Q: The target is the SOS response transcriptional repressor from Bradyrhizobium: MSQKSGEHTGRQSFTDKQGRYLAFIYVYSHMFGRPPAETDMQRHFRVSPPSVHQMVVTLERNGLIRRQPGVARSIELLVSPEALPILEWLEINPSKSL

The starting nanobody, numbered sequentially, is: QVQLVESGGGLVQAGGSLRLSCAASGYTISNALLGWFRQAPGKEREGVAAMLESVDVILYADSVKGRFTISRDKGKNTVYLQMDSLKPEDTATYYCAADFRPRGRGTFDQWGQGTQVTVSS

Predicted complex (target, then binder):
């Protein structure tokens, strides 16, 4: 069983592969100011268009993302960033109001 | 009291290389979302490279892929951008940025002052 981070925070569980897609969506969105298209995921993960589409549908069905059918770049993450295996808190004072 | 301070910018001929450094203080860069952005005069700021080491995610803008490399040194608490095969189109002010917040505002919340990179033809 792949390690799932963030279950303690009350979010849905996901596989390691699903977590990597969620992390990619998070980083891409923060870097470029908009969600990735499926083609961006195809290139990044080096997988076929049907494989990416199936993963996107699975993430949506499992309540991990929201999207608008037929609208490119409409993915919205529904998991807390704390549930992603990608973030650690800085020590005592996170940088939220400096 | 978080600070990001960029250095290493300058004037370089096309085809040349530069290495930008971004020293962080006040916070450790371990597992932070780290990034480089740039802004040319009259253009919107754009993402250049980002990394999140904990999940081995490294992304580059298509315009720099294969030429630029983001990296970091935890011991020096420093983020780097190695820029090779520079083109005049790379001329811009380059900013180091970080996202230390686990609950998202959806944006990088810590920024350096910027360092100028000018690539002459």
């Amino acid at each position: 069983m792949s390690q799932k981070s963030g279950e303690h925070t009350g979010r849905q569980s996901f596989t390691d592969k699903q977590g990597r897609y969620l992390a990619f969506i998070y980083v891409y969105s923060h870097m470029f100011g908009r969600p990735p298209a499926e083609t961006d995921m195809q290139r990044h993960f080096r997988v076929s268009p049907p494989s990416v589409h199936q993963m996107v549908v699975t993430l949506e069905r499992n309540g991990l993302i929201r999207r608008q059918p037929g609208v490119a770049r409409s993915i919205e993450l529904l998991v807390s960033p704390e549930a992603l295996p990608i973030l650690e808190w800085l020590e005592i004072n996170p940088s939220k109001s400096l | 009291q978080v600070q990001l301070v960029e250095s290493g910018g300058g004037l370089v001929q096309a085809g040349g290389s530069l290495r930008l450094s971004c020293a962080a203080s006040g916070y450790t860069i371990s597992n932070a979302l780290l990034g480089w952005f740039r802004q040319a005069p009259g253009k919107e700021r754009e993402g250049v490279a980002a990394m999140l080491e904990s999940v081995d995610v490294i992304l580059y803008a298509d315009s720099v892929k294969g030429r630029f490399t983001i990296s970091r040194d935890k011991g020096k608490n420093t983020v780097y951008l190695q820029m090779d095969s520079l083109k005049p189109e790379d001329t811009a002010t380059y900013y180091c940025a970080a996202d230390f917040r686990p609950r998202g505002r959806g944006t990088f919340d810590q920024w350096g002052q910027g360092t100028q990179v000018t690539v002459s033809s």

A: Every structure and binding outcome here is a prediction from a modelled interface, not a measurement.

Q: What does L59Y/R101H do to the nanobody?

A: L59 lies against the target's F24, V27, Y28, M31 and H44, while R101 in CDR3 has no stable partner. Computed binding goes down sharply, and no reliable pose emerges. Tyrosine may be too bulky for leucine's niche, though R101H could also be responsible.

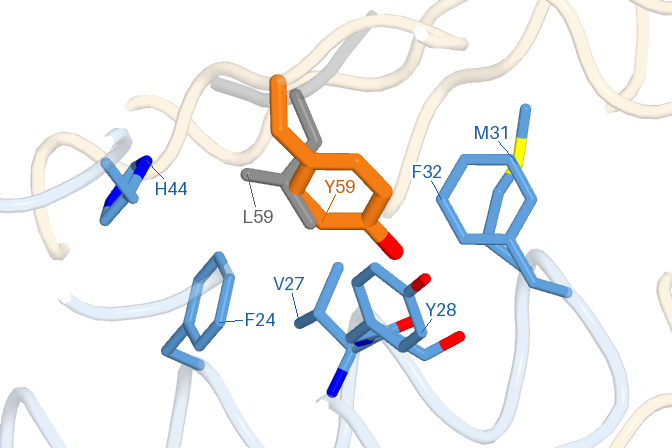
L59Y near the target's F24, V27, Y28 and M31, with the old side chain gray, the new one orange and target residues blue. Each close-up shows one of several predicted models, with close polar atoms joined by dashes; only those that persist from model to model count as bonds in the text.

Q: And L34I/S54A?

A: L34 makes no lasting contact; S54 in CDR2 hydrogen-bonds to the backbone of the target's I86. Computed binding holds steady, so the starting design remains the current lead. Alanine cannot make that bond and only grazes the target's W89. Some CDR3 contacts also vanish, so the contacts don't explain the tie.

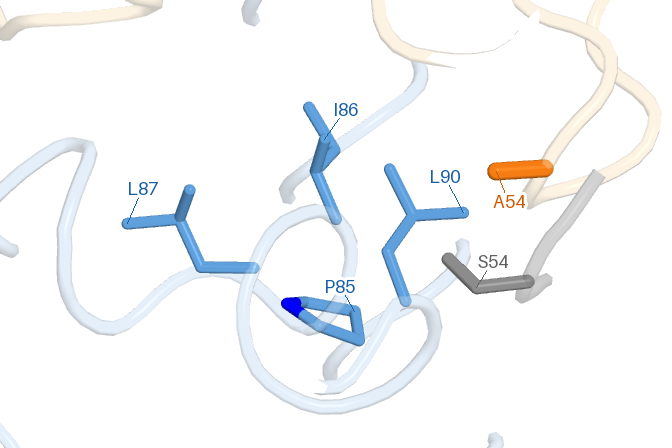
S54A near the target's P85, I86, L87 and L90.

Q: What about L59F/D109G?

A: L59 occupies the hydrophobic patch around the target's F24 and Y28, and D109 has no regular partner. This mutant is less likely to bind, by the model, and its placement is uncertain. Both aromatic replacements suggest limited room at 59, but neither comes alone.

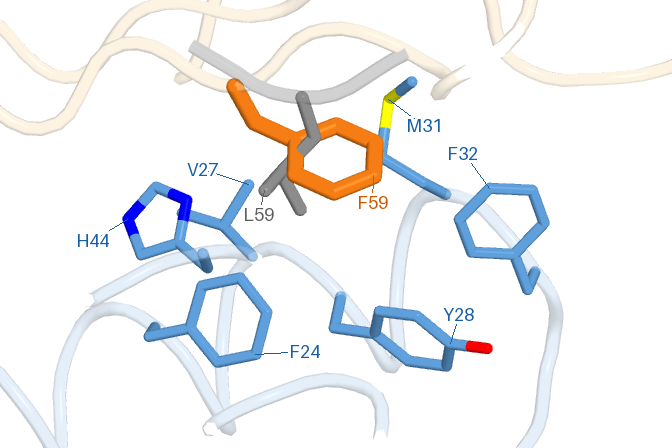
L59F among the target's F24, V27, Y28 and M31.

Q: How does L52P/F108P fare?

A: L52 in CDR2 touches the target's V27 and I86, and F108 in CDR3 rests on its H30. The pair is predicted to destabilize the complex severely, leaving no trustworthy pose. Proline restricts the backbone and lacks an amide hydrogen, so either loop could be distorted.

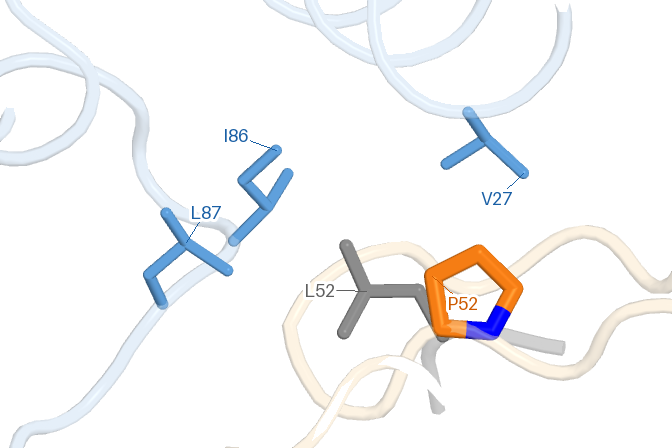
L52P, overlaid on the earlier pose, near the target's V27, I86 and L87.

Q: What happens with S54A/V55T?

A: S54 bonds to the target's I86 backbone, and V55 contacts its A23 and I86. The modelled interface is about as good as before. The nanobody shifts: A54 rests on I86, while the more polar T55 skims A23, P85 and W89. New CDR1 packing may offset lost CDR3 contacts.

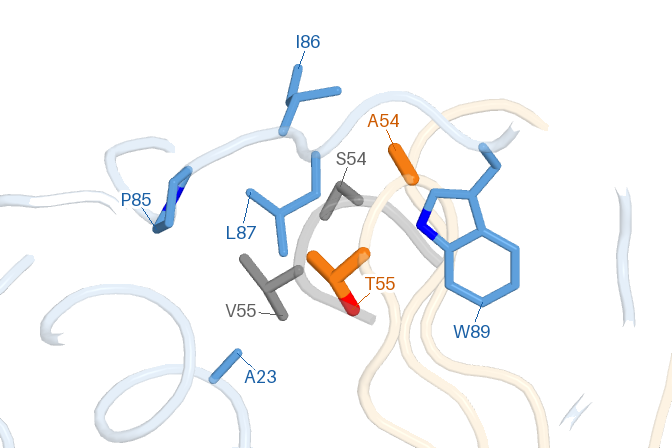
S54A/V55T near the target's A23, P85, I86 and W89, with the old binder overlaid on the new pose.

Q: And Y27R/V55I?

A: The nanobody's Y27, in CDR1, lies against the target's N93 and P94, and V55 against its A23 and I86. The combination is expected to hurt. R27 finds no stable partner, I55 meets the target's A23 and L90, and the nanobody's D99 loses its hydrogen bonds. Losing the aromatic ring or enlarging 55 could each contribute.

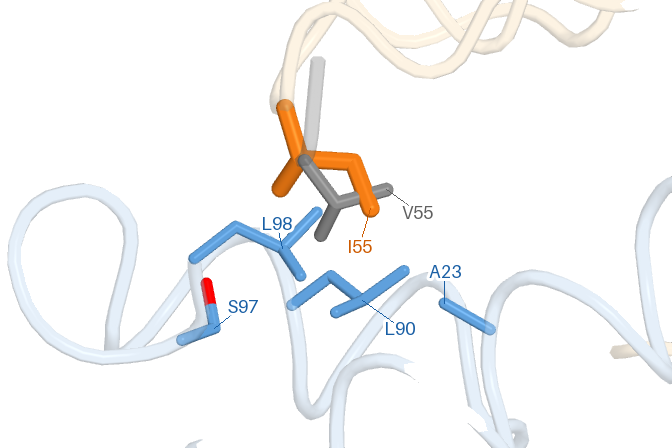
V55I near the target's A23 and L90, with the old binder overlaid on the new pose.

Q: What about L33R/D99Y?

A: L33 in CDR1 contacts the target's V27 and H30, while D99 in CDR3 hydrogen-bonds to its Y26 and H30. The modelled interface deteriorates, with no dependable pose. A charge in place of leucine and a large ring in place of aspartate are both plausible causes.

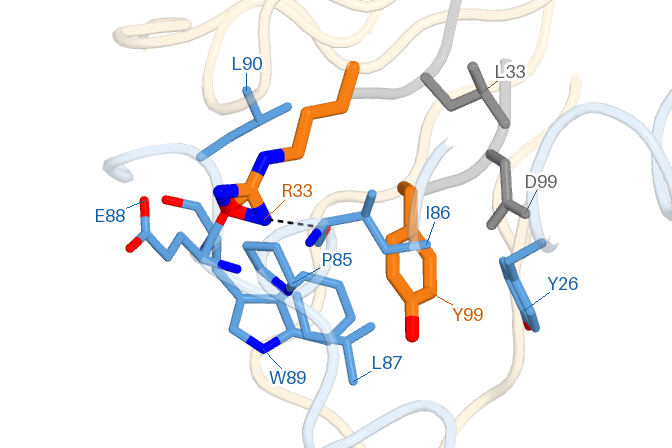
L33R/D99Y near the target's Y26, I86, W89 and L90.

Q: What does V57W do?

A: V57 in CDR2 touches just the target's V27. Computed binding is essentially unchanged, so the mutation is not kept. Tryptophan reaches the target's F24 and H44 too, hydrogen-bonding to H44, but the pose moves and the nanobody's L33, L52 and V55 lose contacts. Gains and losses seem to cancel.

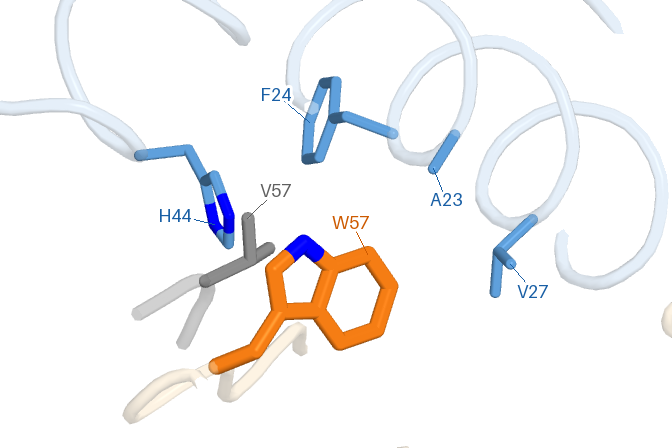
V57W beside the target's A23, F24, V27 and H44.

Q: And reversing a charge with R105E?

A: R105 in CDR3 has no consistent target contact. The swap is expected neither to help nor to hurt. Glutamate only brushes the target's H30, and although a few contacts fade elsewhere, the charge here appears to matter little.

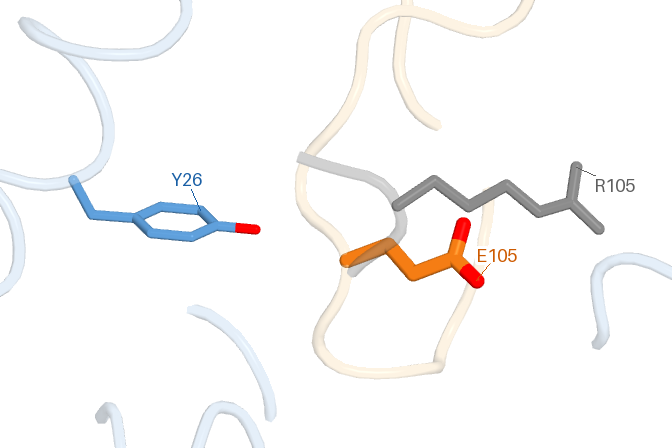
R105E near the target's Y26, with the old binder overlaid on the new pose.

Q: How does L33R behave alone?

A: It replaces the leucine lying against the target's V27 and H30. The mutant is far less likely to bind, by the model, and has no reliable pose. Arginine alone does the damage, probably because a long, charged side chain fits poorly against valine.

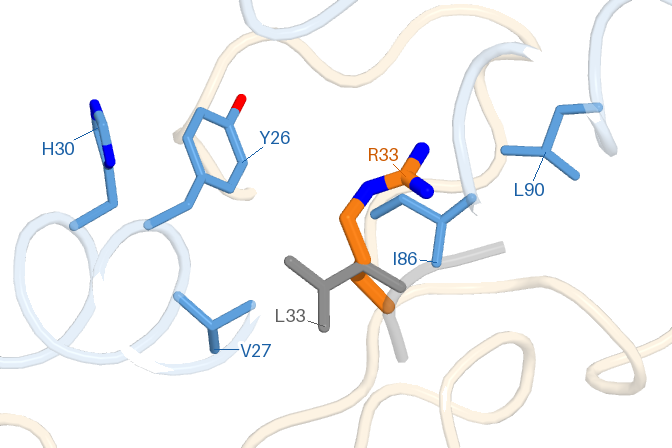
L33R near the target's Y26, V27 and H30.

Q: What about L52M/F100Y?

A: L52 contacts the target's V27 and I86; F100 has no steady partner. Predicted stability stays about level. M52 keeps V27 and trades I86 for the target's Y26, while Y100 remains unengaged. Flexible, nonpolar methionine seems an adequate substitute.

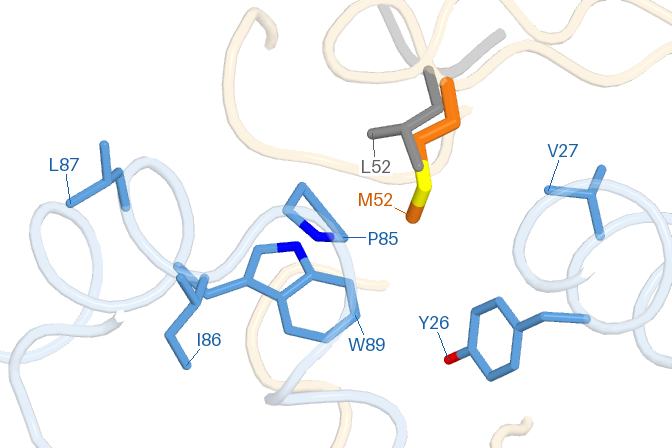
L52M near the target's Y26, V27 and I86.

Q: What happens with R103H/G104H?

A: In CDR3, R103 forms a salt bridge with the target's E82, and G104 grazes its P81. The modelled interface improves, and this becomes the current lead. In a shifted pose, H103 rests on the target's H30 and H104 on P81, while the nanobody's P102 moves from W89 to L87 on the target. Ring packing may outweigh the lost salt bridge, though neither histidine can be credited separately.

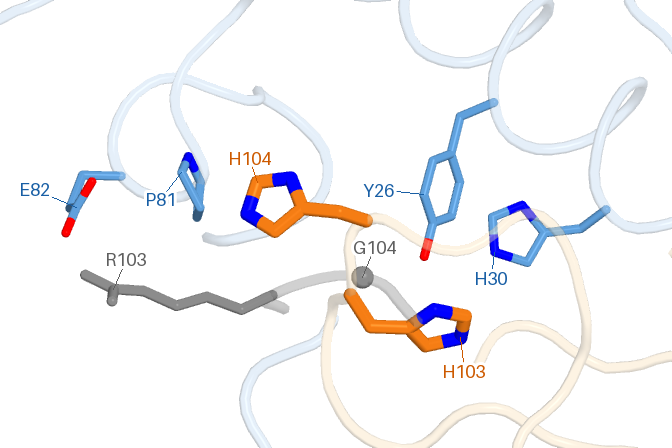
R103H/G104H near the target's Y26, H30, P81 and E82.

Q: And L52F on that lead?

A: L52 now contacts only the target's V27. Computed binding goes down. Phenylalanine keeps V27 and adds the target's L90, but the nanobody's P102 and H103 lose their packing. The rigid ring may nudge CDR3 out of place.

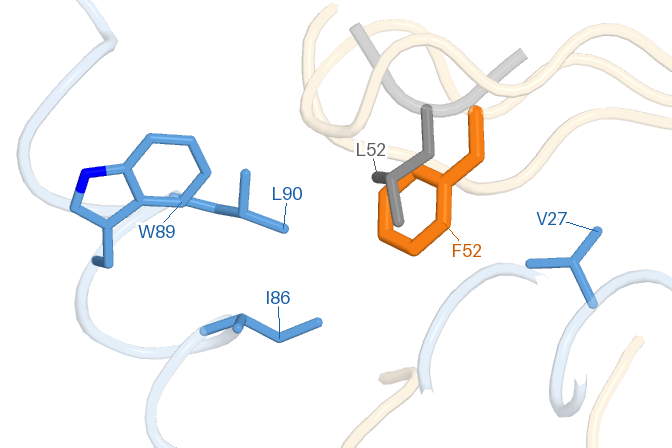
L52F near the target's V27, I86, W89 and L90.

Q: What does L33M/V55I do?

A: L33 touches the target's V27 and H30, and V55 its A23 and W89. Together the mutations are predicted to destabilize the complex greatly. M33 retains both partners; I55 keeps A23, loses W89 and makes a backbone hydrogen bond to the target's R20. The pose shifts and the nanobody's P102 and H103 lose contacts, so even conservative swaps may upset the fit.

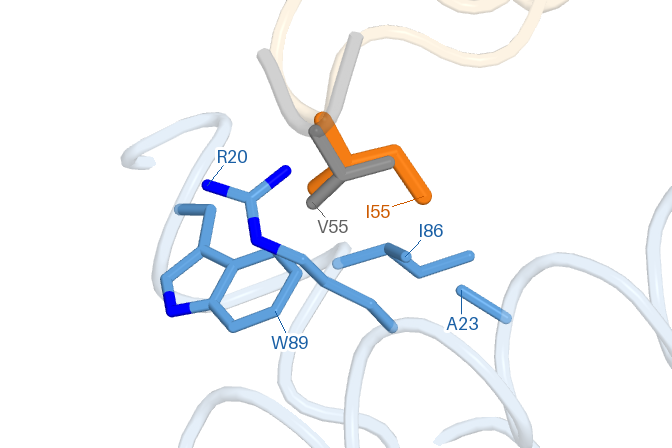
V55I near the target's R20, A23, I86 and W89.

Q: What about V57W with the histidines present?

A: Here V57 touches the target's F24 and V27. Computed binding goes up, making this the current lead. Tryptophan spreads across the target's R20, A23, F24, H44, F45 and I86 and hydrogen-bonds to H44, though some contacts elsewhere go. The altered CDR3 probably allows a pose in which the ring fills this pocket better.

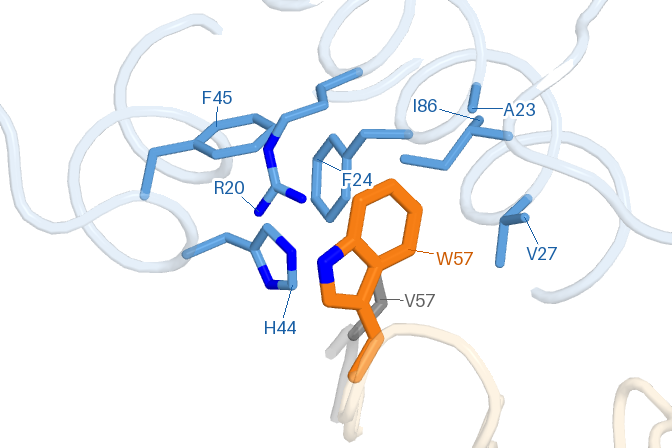
V57W among the target's R20, A23, F24, H44, F45 and I86.

Q: And T28S?

A: T28 in CDR1 shares a backbone-to-backbone hydrogen bond with the target's N93. The modelled interface deteriorates badly, and no convincing pose remains. Serine could make the same bond, so the contacts don't explain this; threonine's branching may help shape the loop.

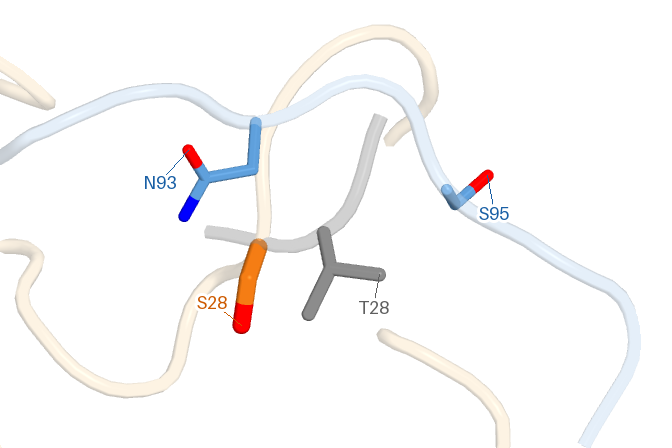
T28S, overlaid on the earlier pose, near the target's N93 and S95.

Q: How does R101V fare?

A: R101 only skims the target's Y26 and W89. The mutation is expected to hurt a great deal. Valine finds no partner, and the nanobody's H103 loses its backbone hydrogen bond to the target's Y26. Arginine may be supporting the shape of CDR3.

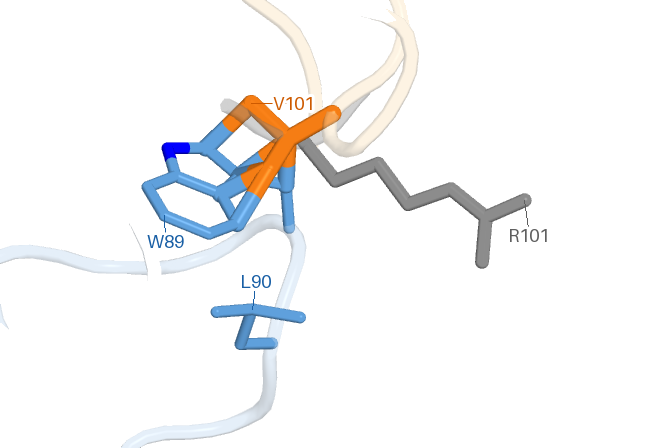
R101V near the target's W89 and L90.

Q: What happens with L52V/V55A?

A: L52 now just brushes the target's V27 and L87, while V55 rests on its I86. Computed binding goes down steeply. The nanobody shifts, V52 meets the target's L90, A55 hardly reaches L90 and E91, and H104 leaves the target's P81. Shrinking both side chains may leave CDR2 too little to grip with.

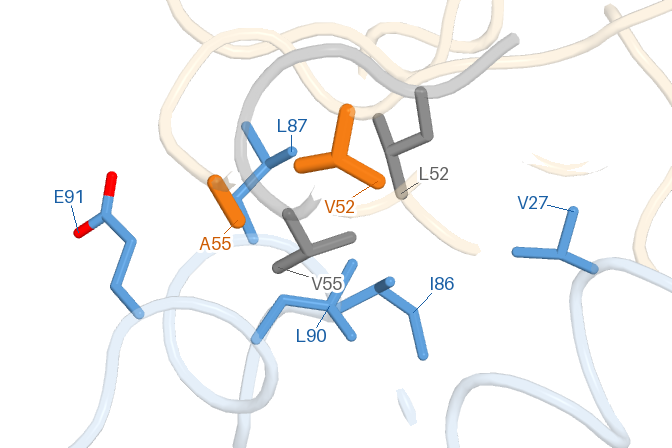
L52V/V55A near the target's V27, I86, L90 and E91.

Q: And L52V/D99L?

A: L52 has those same glancing contacts, and D99 hydrogen-bonds to the target's H30. This pair is predicted to stabilize the complex and becomes the current lead. V52 sits against the target's V27, L99 nestles among its Y26, H30 and W89, and the nanobody's S54 regains its bond to the I86 backbone. Leucine probably suits those rings better than a charged group, though its effect isn't isolated. Valine at 52 is evidently acceptable here, which casts suspicion on V55A in the previous mutant.

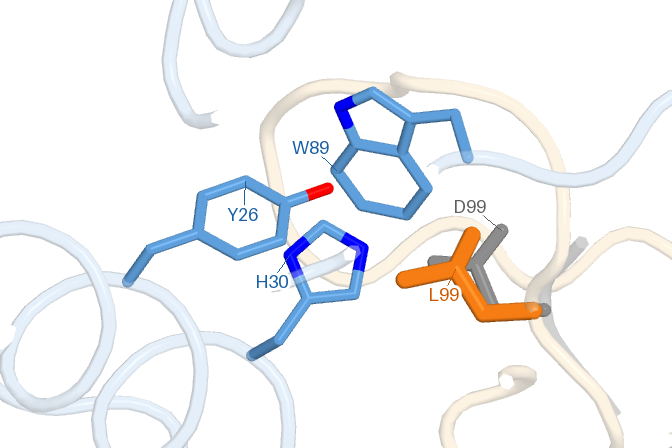
D99L among the target's Y26, H30 and W89.

Q: Which design is best overall?

A: The one carrying L52V/V57W/D99L/R103H/G104H. It has a confidently predicted interface and is far more likely to bind than the start, by the model: QVQLVESGGGLVQAGGSLRLSCAASGYTISNALLGWFRQAPGKEREGVAAMVESVDWILYADSVKGRFTISRDKGKNTVYLQMDSLKPEDTATYYCAALFRPHHRGTFDQWGQGTQVTVSS

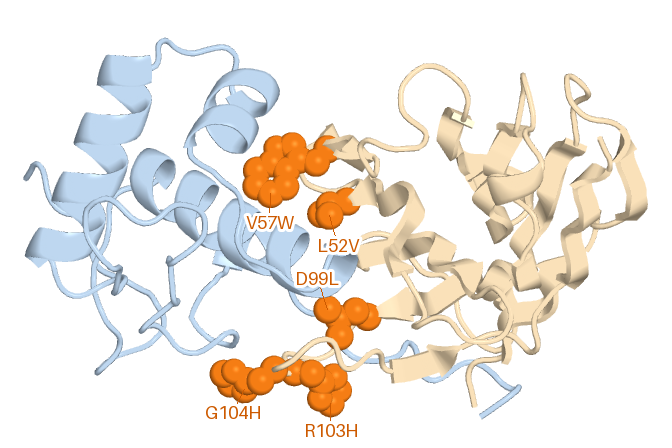
The final complex, with the target pale blue, the nanobody pale orange and the changed side chains as orange spheres.

Q: What does this target want from a binder?

A: The predictions favor nonpolar packing on the target's helical face from A23 to F32. The nanobody's L33, V52 and L59 cover V27, while its F37, A50 and F108 meet M31. Tryptophan at 57 fills the pocket by the target's F24, H44 and F45, but pays off only with the CDR3 histidines present. Leucine at 99 suits the target's Y26, H30 and W89; H103 bonds through its backbone to Y26, and H104 rests on P81. At the target's I86, V55 supplies packing and S54 a hydrogen bond.

The predictions also favor keeping the nanobody's T28 and R101, despite their modest contacts, and avoiding arginine at 33 and phenylalanine at 52. Aromatics at 59, prolines at 52 and 108, and larger or smaller side chains at 55 look risky too, although that evidence comes only from paired mutations.